# Tuning a nanobody against the small subunit of exodeoxyribonuclease 7

The target is the small subunit of exodeoxyribonuclease 7, a DNA-degrading enzyme, from Bacillota. The site is a largely helical surface where hydrophobic side chains lie among glutamates, and the binder is a 123-residue nanobody.

Target sequence: MTFEQNLKKLEQIADKMEDKDTSLDEGLKLFDEGVKLAEECMKKLEESSGKVTELSERLEKLRISDGEDGGE

Starting nanobody: QVQLVESGGGLVQAGGSLRLSCAASGRTIRYYAVGWFRQAPGKERESVAAIRSSGGSTHYADSVKGRFTISRDNSKNTVYLQMNSLKPEDTAVYYCAAGIALRLSREEFYAYWGQGTQVTVSS

Numbering runs sequentially along each chain and follows no antibody scheme. The structures and outcomes here are computed predictions, plausible but unverified by experiment. Each variant mutates the nanobody and is compared with the parent sequence, the best design up to that point.

## 1. What do lysine at 27 and isoleucine at 31 do?

This variant changes R to K at position 27 and Y to I at position 31, both in CDR1. R27 hydrogen-bonds to the target's L45 backbone, while Y31 lies against its F3, E4, L7 and L45 and hydrogen-bonds to E4.

Predicted affinity is much lower, and the complex cannot be modelled reliably. Isoleucine lacks tyrosine's ring and hydroxyl, but either mutation could be responsible.

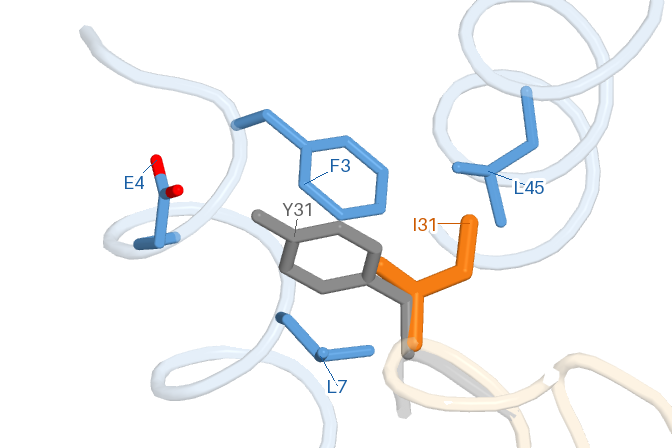
Y to I at position 31, overlaid on the parent's pose near F3, E4, L7 and L45, with the old side chain gray, the new one orange and target residues blue. Each close-up shows one of several predicted models, with close polar atoms joined by dashes; the text counts only contacts that most of the models share.

## 2. How do methionine at 27 and tyrosine at 109 fare?

R to M at position 27 replaces the hydrogen-bond donor to the target's L45. F to Y at position 109 alters a CDR3 ring resting on the target's V35, L59 and L62.

The variant underperforms in silico and has no dependable pose. A hydroxyl may sit poorly among those nonpolar residues, though the two effects cannot be separated.

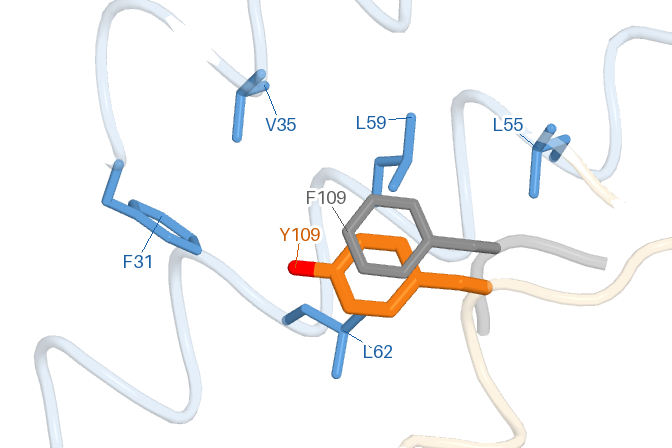
F to Y at position 109, with the target's F31, V35, L55, L59 and L62.

## 3. What happens with isoleucine at 112?

The mutation is Y to I at position 112, in CDR3. The tyrosine contacts the target's M42, E46 and K51, with a hydrogen bond to E46.

This is expected to hurt. The binding geometry becomes uncertain, plausibly because isoleucine is shorter and cannot make that bond.

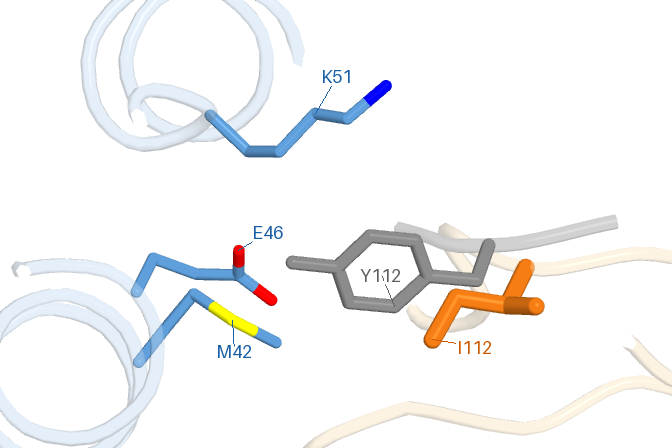
Y to I at position 112, with the target's M42, E46 and K51.

## 4. What do proline at 101 and aspartate at 108 bring?

CDR3 receives A to P at position 101 and E to D at position 108. A101 only grazes the target's L10, and E108 leans on its L62.

Predicted affinity is higher, and both mutations enter the parent sequence. P101 still grazes L10, while D108 keeps L62 and adds a backbone hydrogen bond with the target's R58. Elsewhere, the binder's S54 loses its bond to the target's E11, and its I100 loses A38. The new bond or a loop stiffened by proline could explain the gain.

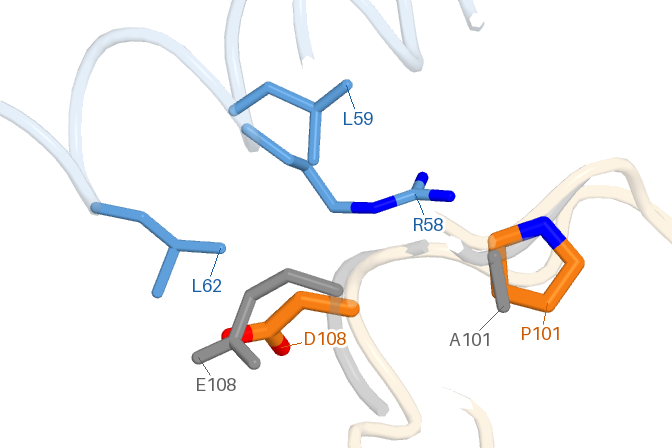
E to D at position 108 and A to P at position 101, with the target's R58, L59 and L62.

## 5. How does phenylalanine at 103 compare?

Here the mutation is R to F at position 103. In the current parent, this arginine just brushes the target's M17.

The variant outperforms in silico and becomes the parent sequence. F103 settles against the target's A14, M17 and F31, and the neighbouring binder residue L102 trades M17 for I13. An aromatic ring probably suits this greasy patch better than a charged group does.

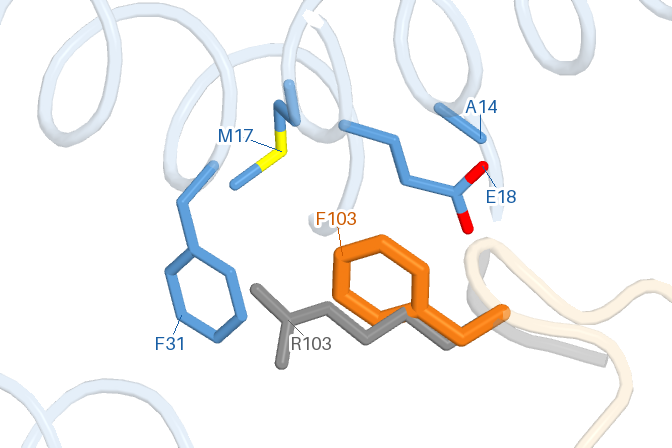
R to F at position 103, with the target's A14, M17, E18 and F31.

## 6. What about histidine at 31 and leucine at 53?

Y to H at position 31 comes with S to L at position 53, in CDR2. Y31 covers the target's F3, E4, L7 and L45, whereas S53 hardly reaches L7.

Together they are expected to hurt considerably. H31 retains only F3 and L45, losing the E4 hydrogen bond, and L53 merely skims L7 and E11. The binder's L102 also slips off the target's I13. The smaller, more polar ring may matter, but leucine could share the blame.

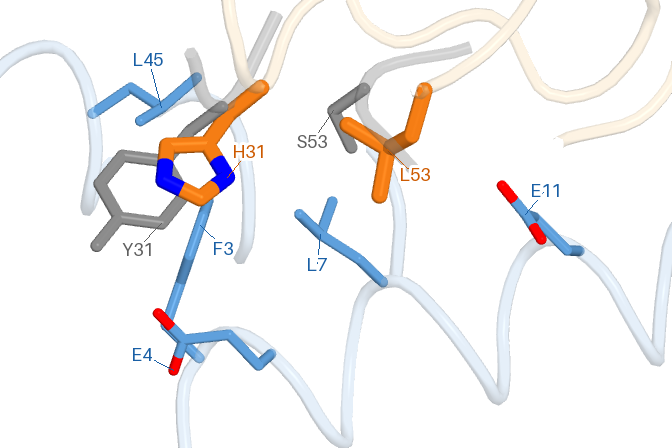
Y to H at position 31 and S to L at position 53, with the target's F3, E4, L7, E11 and L45.

## 7. What follows from histidine at 100 and tryptophan at 103?

This variant has I to H at position 100 and F to W at position 103. I100 nestles among the target's L7, C41, M42 and L45, and F103 covers its A14, M17 and F31.

Predicted affinity falls sharply, and no convincing pose emerges. Histidine may be too polar for its surroundings, tryptophan too bulky, or both.

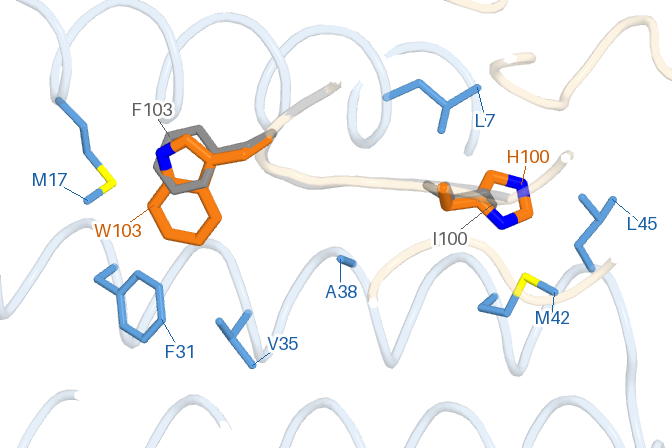
I to H at position 100 and F to W at position 103, overlaid on the parent's pose near the target's L7, M17, F31, M42 and L45.

## 8. How do asparagine at 27 and glycine at 112 behave?

The mutations are R to N at position 27 and Y to G at position 112. Both old residues engage the target's E46, R27 through a salt bridge and Y112 through a hydrogen bond. R27 also bonds to the L45 backbone, and Y112 meets M42 and K51.

The variant underperforms badly in silico. Neither new residue holds a lasting contact. The binder's Y31 loses the target's E4 and L7, although its I100 gains F3. Giving up two partners of E46 at once may loosen this edge of the interface.

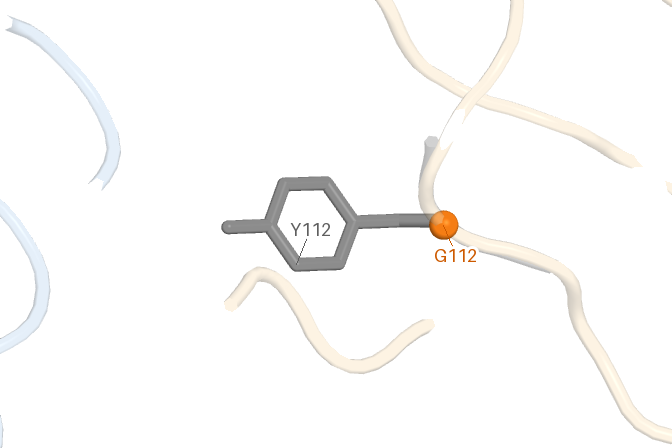
Y to G at position 112, with the parent overlaid on the new pose and no target residue near enough to draw.

## 9. What does phenylalanine do at 111?

A to F at position 111 enlarges a residue that lightly touches the target's M42, K51 and R58.

Predicted affinity is far lower. F111 does contact the target's M42, L55, R58 and L59, but the binder's Y31 loses L7 and its bond to E4, and its F109 loses V35. The ring seems to make room for itself at the expense of existing contacts.

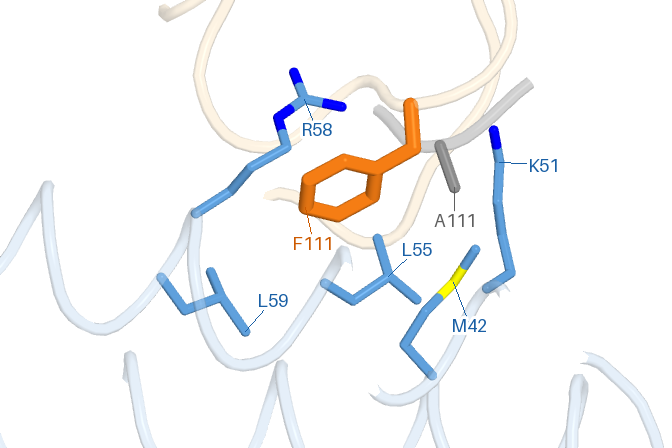
A to F at position 111, with the target's M42, K51, L55, R58 and L59.

## 10. How does lysine fare at 109?

F to K at position 109 replaces the ring lying against the target's V35, L59 and L62.

The mutation is expected to hurt. K109 only skims the target's E39. The binder's R27, L102 and F103 lose their links to L45, I13 and A14 respectively, though R27 gains S49 and I100 regains A38. A charge may be unwelcome beside the hydrophobic residues the ring covered.

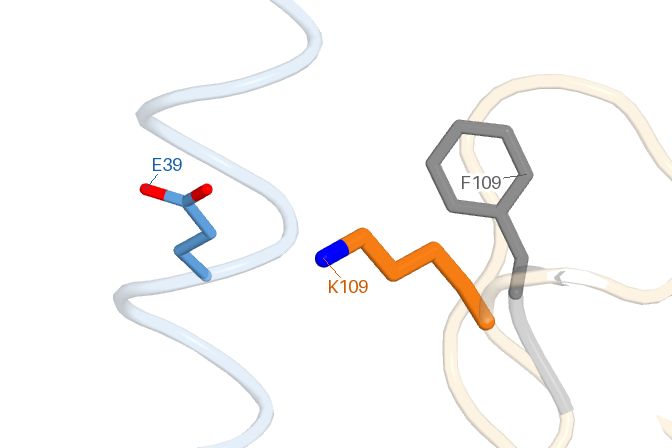
F to K at position 109 near the target's E39, with the parent overlaid on the new pose.

## 11. What about phenylalanine at 102 and asparagine at 106?

L to F at position 102 is paired with R to N at position 106. L102 fits among the target's L10, I13, A14, F31 and G34, while R106 scarcely meets its L62.

The pair underperforms by a wide margin in silico, leaving the pose unresolved. Crowding at the well-surrounded position 102 is a reasonable guess, but it is not tested alone.

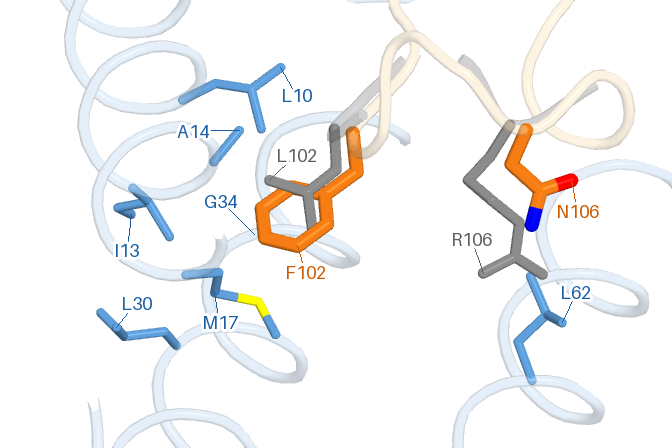
L to F at position 102 and R to N at position 106, with target residues including L10, I13, A14, G34 and L62.

## 12. What do glutamate at 108 and phenylalanine at 112 change?

D to E at position 108 restores the starting residue, and Y to F at position 112 removes a hydroxyl. D108 touches the target's L62, and Y112 contacts its M42, E46 and K51, hydrogen-bonding to E46.

Predicted affinity drops steeply, and the nanobody shifts. E108 now grazes M42, and F112 lies on L45. The binder's R52 gains a salt bridge to the target's E18, among other new contacts, but its R27 and Y31 lose their hydrogen bonds. The missing hydroxyl may have helped fix the orientation, though the reversion could also contribute.

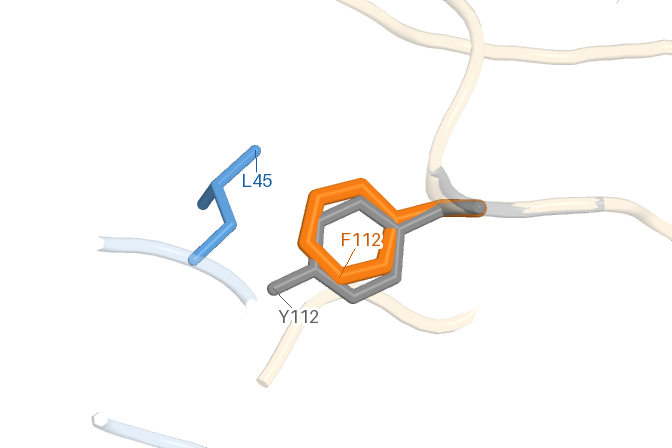
Y to F at position 112 near the target's L45, with the parent overlaid on the new pose.

## 13. What does leucine do at 27?

R to L at position 27 replaces the residue that bonds to the target's L45 backbone and forms a salt bridge with its E46.

Predicted affinity is about the same, and the parent sequence stays. L27 makes no stable contact, and the binder's Y31 loses the target's E4 and L7. The contacts do not explain why this costs so little, but the arginine appears dispensable here.

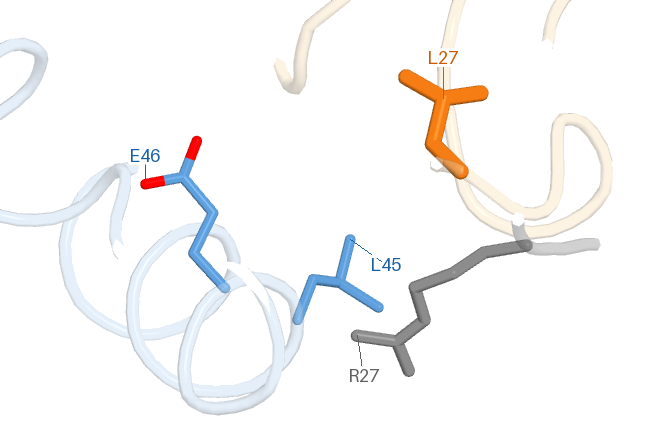
R to L at position 27, with the target's L45 and E46.

## 14. How does lysine compare at 32?

The mutation is Y to K at position 32, in CDR1. Y32 rests on the target's M42 and L45 and hydrogen-bonds to its E46.

This is expected to hurt severely, and no trustworthy pose results. Lysine could in principle pair with E46, but it probably cannot replace a ring's broad hydrophobic contact.

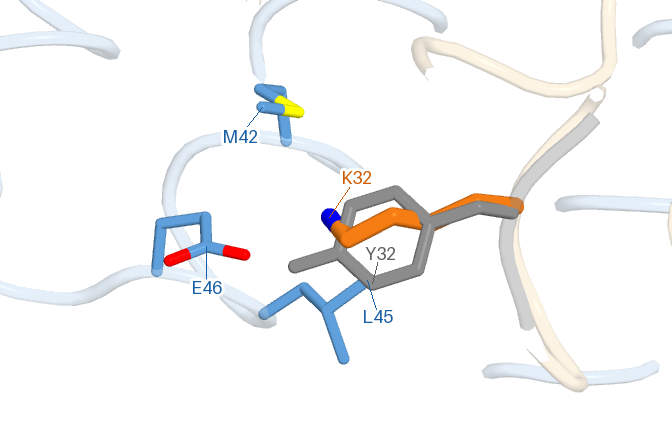
Y to K at position 32, overlaid on the parent's pose near the target's M42, L45 and E46.

## 15. What happens with tryptophan at 110?

Y to W at position 110 changes a residue whose link to the target is a backbone hydrogen bond with R58.

The variant underperforms in silico. W110 has no persistent target contact, and the binder's L102 loses the target's I13. The larger ring may disturb the shape of CDR3.

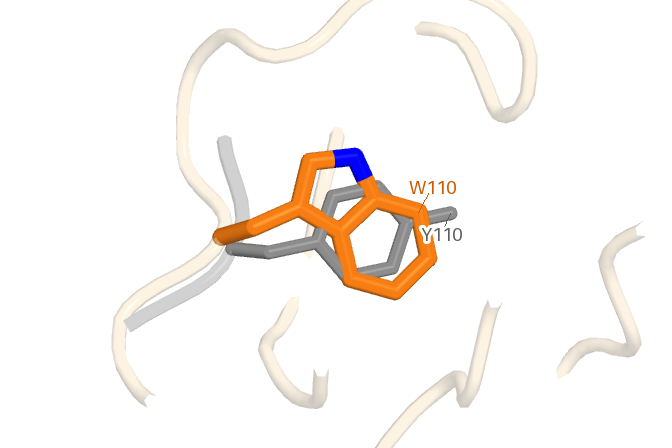
Y to W at position 110, with no target residue near enough to draw.

## 16. How do lysine at 52 and methionine at 109 fare?

R to K at position 52 accompanies F to M at position 109. R52, in CDR2, lies against the target's E11, and F109 against its V35, L59 and L62.

Predicted affinity is much lower, with no reliable placement of the nanobody. Lysine keeps the charge but lacks arginine's flat guanidinium group, which may matter beside E11. This variant alone cannot tell the two mutations apart.

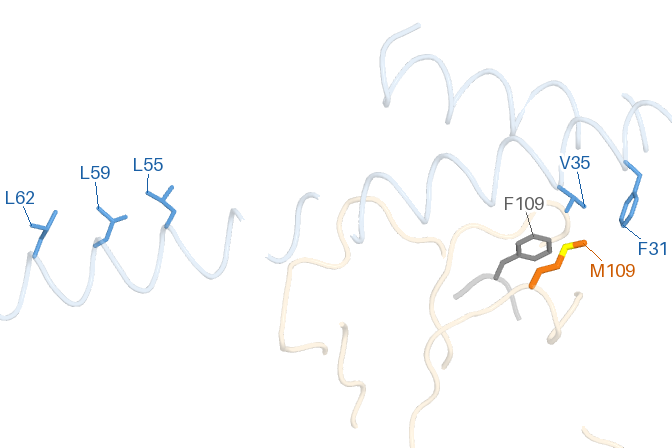
F to M at position 109, with the target's F31, V35, L55, L59 and L62.

## 17. How do tryptophan at 31 and methionine at 109 fare?

Y to W at position 31 accompanies F to M at position 109. Y31 contacts the target's F3, E4, L7 and L45, hydrogen-bonding to E4, and F109 meets its V35, L59 and L62.

The variant outperforms in silico, and both mutations join the parent sequence. W31 lies on F3, E4 and L45 without the hydrogen bond, while M109 only brushes the target's F31. The contacts do not explain the gain, though tryptophan's broader face may help. Since methionine is tolerated here, suspicion for variant 16 moves toward K52.

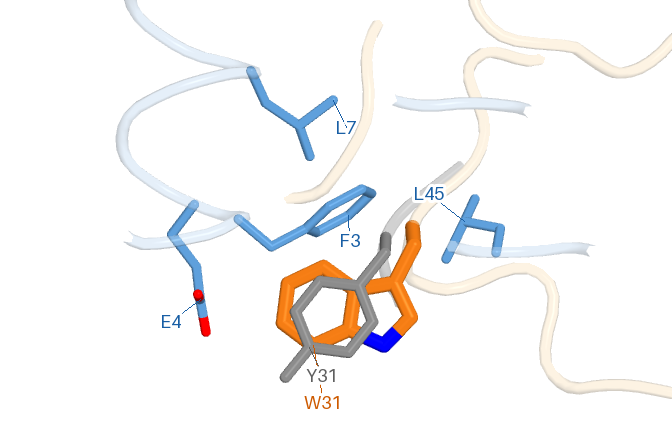
Y to W at position 31, with the target's F3, E4, L7 and L45.

## 18. What do leucine at 27 and aspartate at 112 do?

R to L at position 27 is combined with Y to D at position 112. R27 forms a salt bridge with the target's E46, while Y112 hydrogen-bonds to E46 and touches M42.

The combination is expected to hurt greatly. Neither new residue keeps a consistent contact, and the binder's S57 and L102 lose their links to the target's E11 and I13. Leucine at 27 is neutral in an earlier parent, so the likelier cause is aspartate, which removes the ring and brings negative charge near E46.

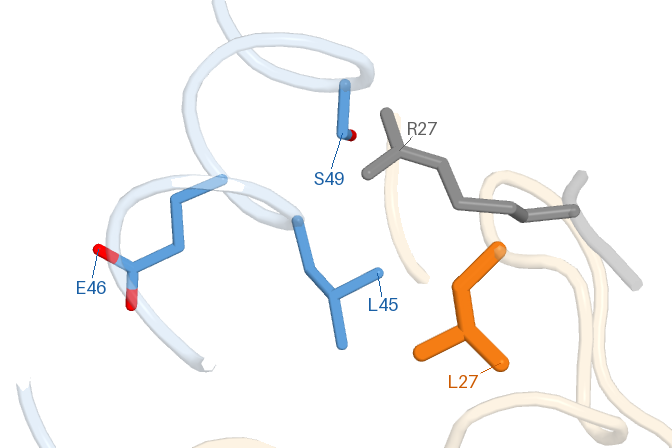
R to L at position 27, with the target's L45, E46 and S49.

## What does this target want from a binder?

The best design is variant 17, carrying W31, P101, F103, D108 and M109. Its predicted affinity is far higher than the starting nanobody's, and its interface is modelled with moderate confidence.

Final nanobody: QVQLVESGGGLVQAGGSLRLSCAASGRTIRWYAVGWFRQAPGKERESVAAIRSSGGSTHYADSVKGRFTISRDNSKNTVYLQMNSLKPEDTAVYYCAAGIPLFLSREDMYAYWGQGTQVTVSS

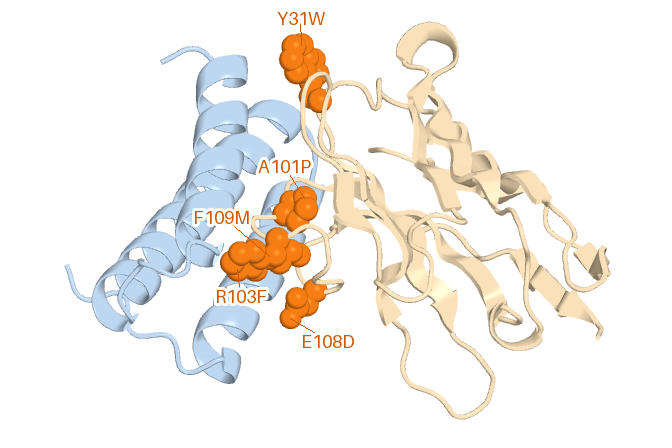
The final complex, with the target pale blue, the binder pale orange and side chains that differ from the start as orange spheres.

The predictions favor a hydrophobic centre in CDR3. The binder's I100 sits among the target's L7, A38, C41, M42 and L45, and its L102 among L10, I13, A14, F31 and G34. Beside them, phenylalanine at 103 covers A14, M17 and F31, and it is the only mutation predicted to help when made alone.

Around that centre, they favor a large aromatic at binder position 31 over the target's F3 and L45, and tyrosines at 32 and 112, whose rings meet M42 while their hydroxyls reach E46. The binder's R52 and S57 hold the target's E11. R27 adds a salt bridge to E46 but seems less essential. P101 with D108, and W31 with M109, are supported only as pairs.

The predictions argue against replacing either of those tyrosines, putting lysine at 109, or adding bulk at 110 or 111. Histidine at 100 and larger rings at 102 or 103 also look risky, though the evidence comes only from double mutants.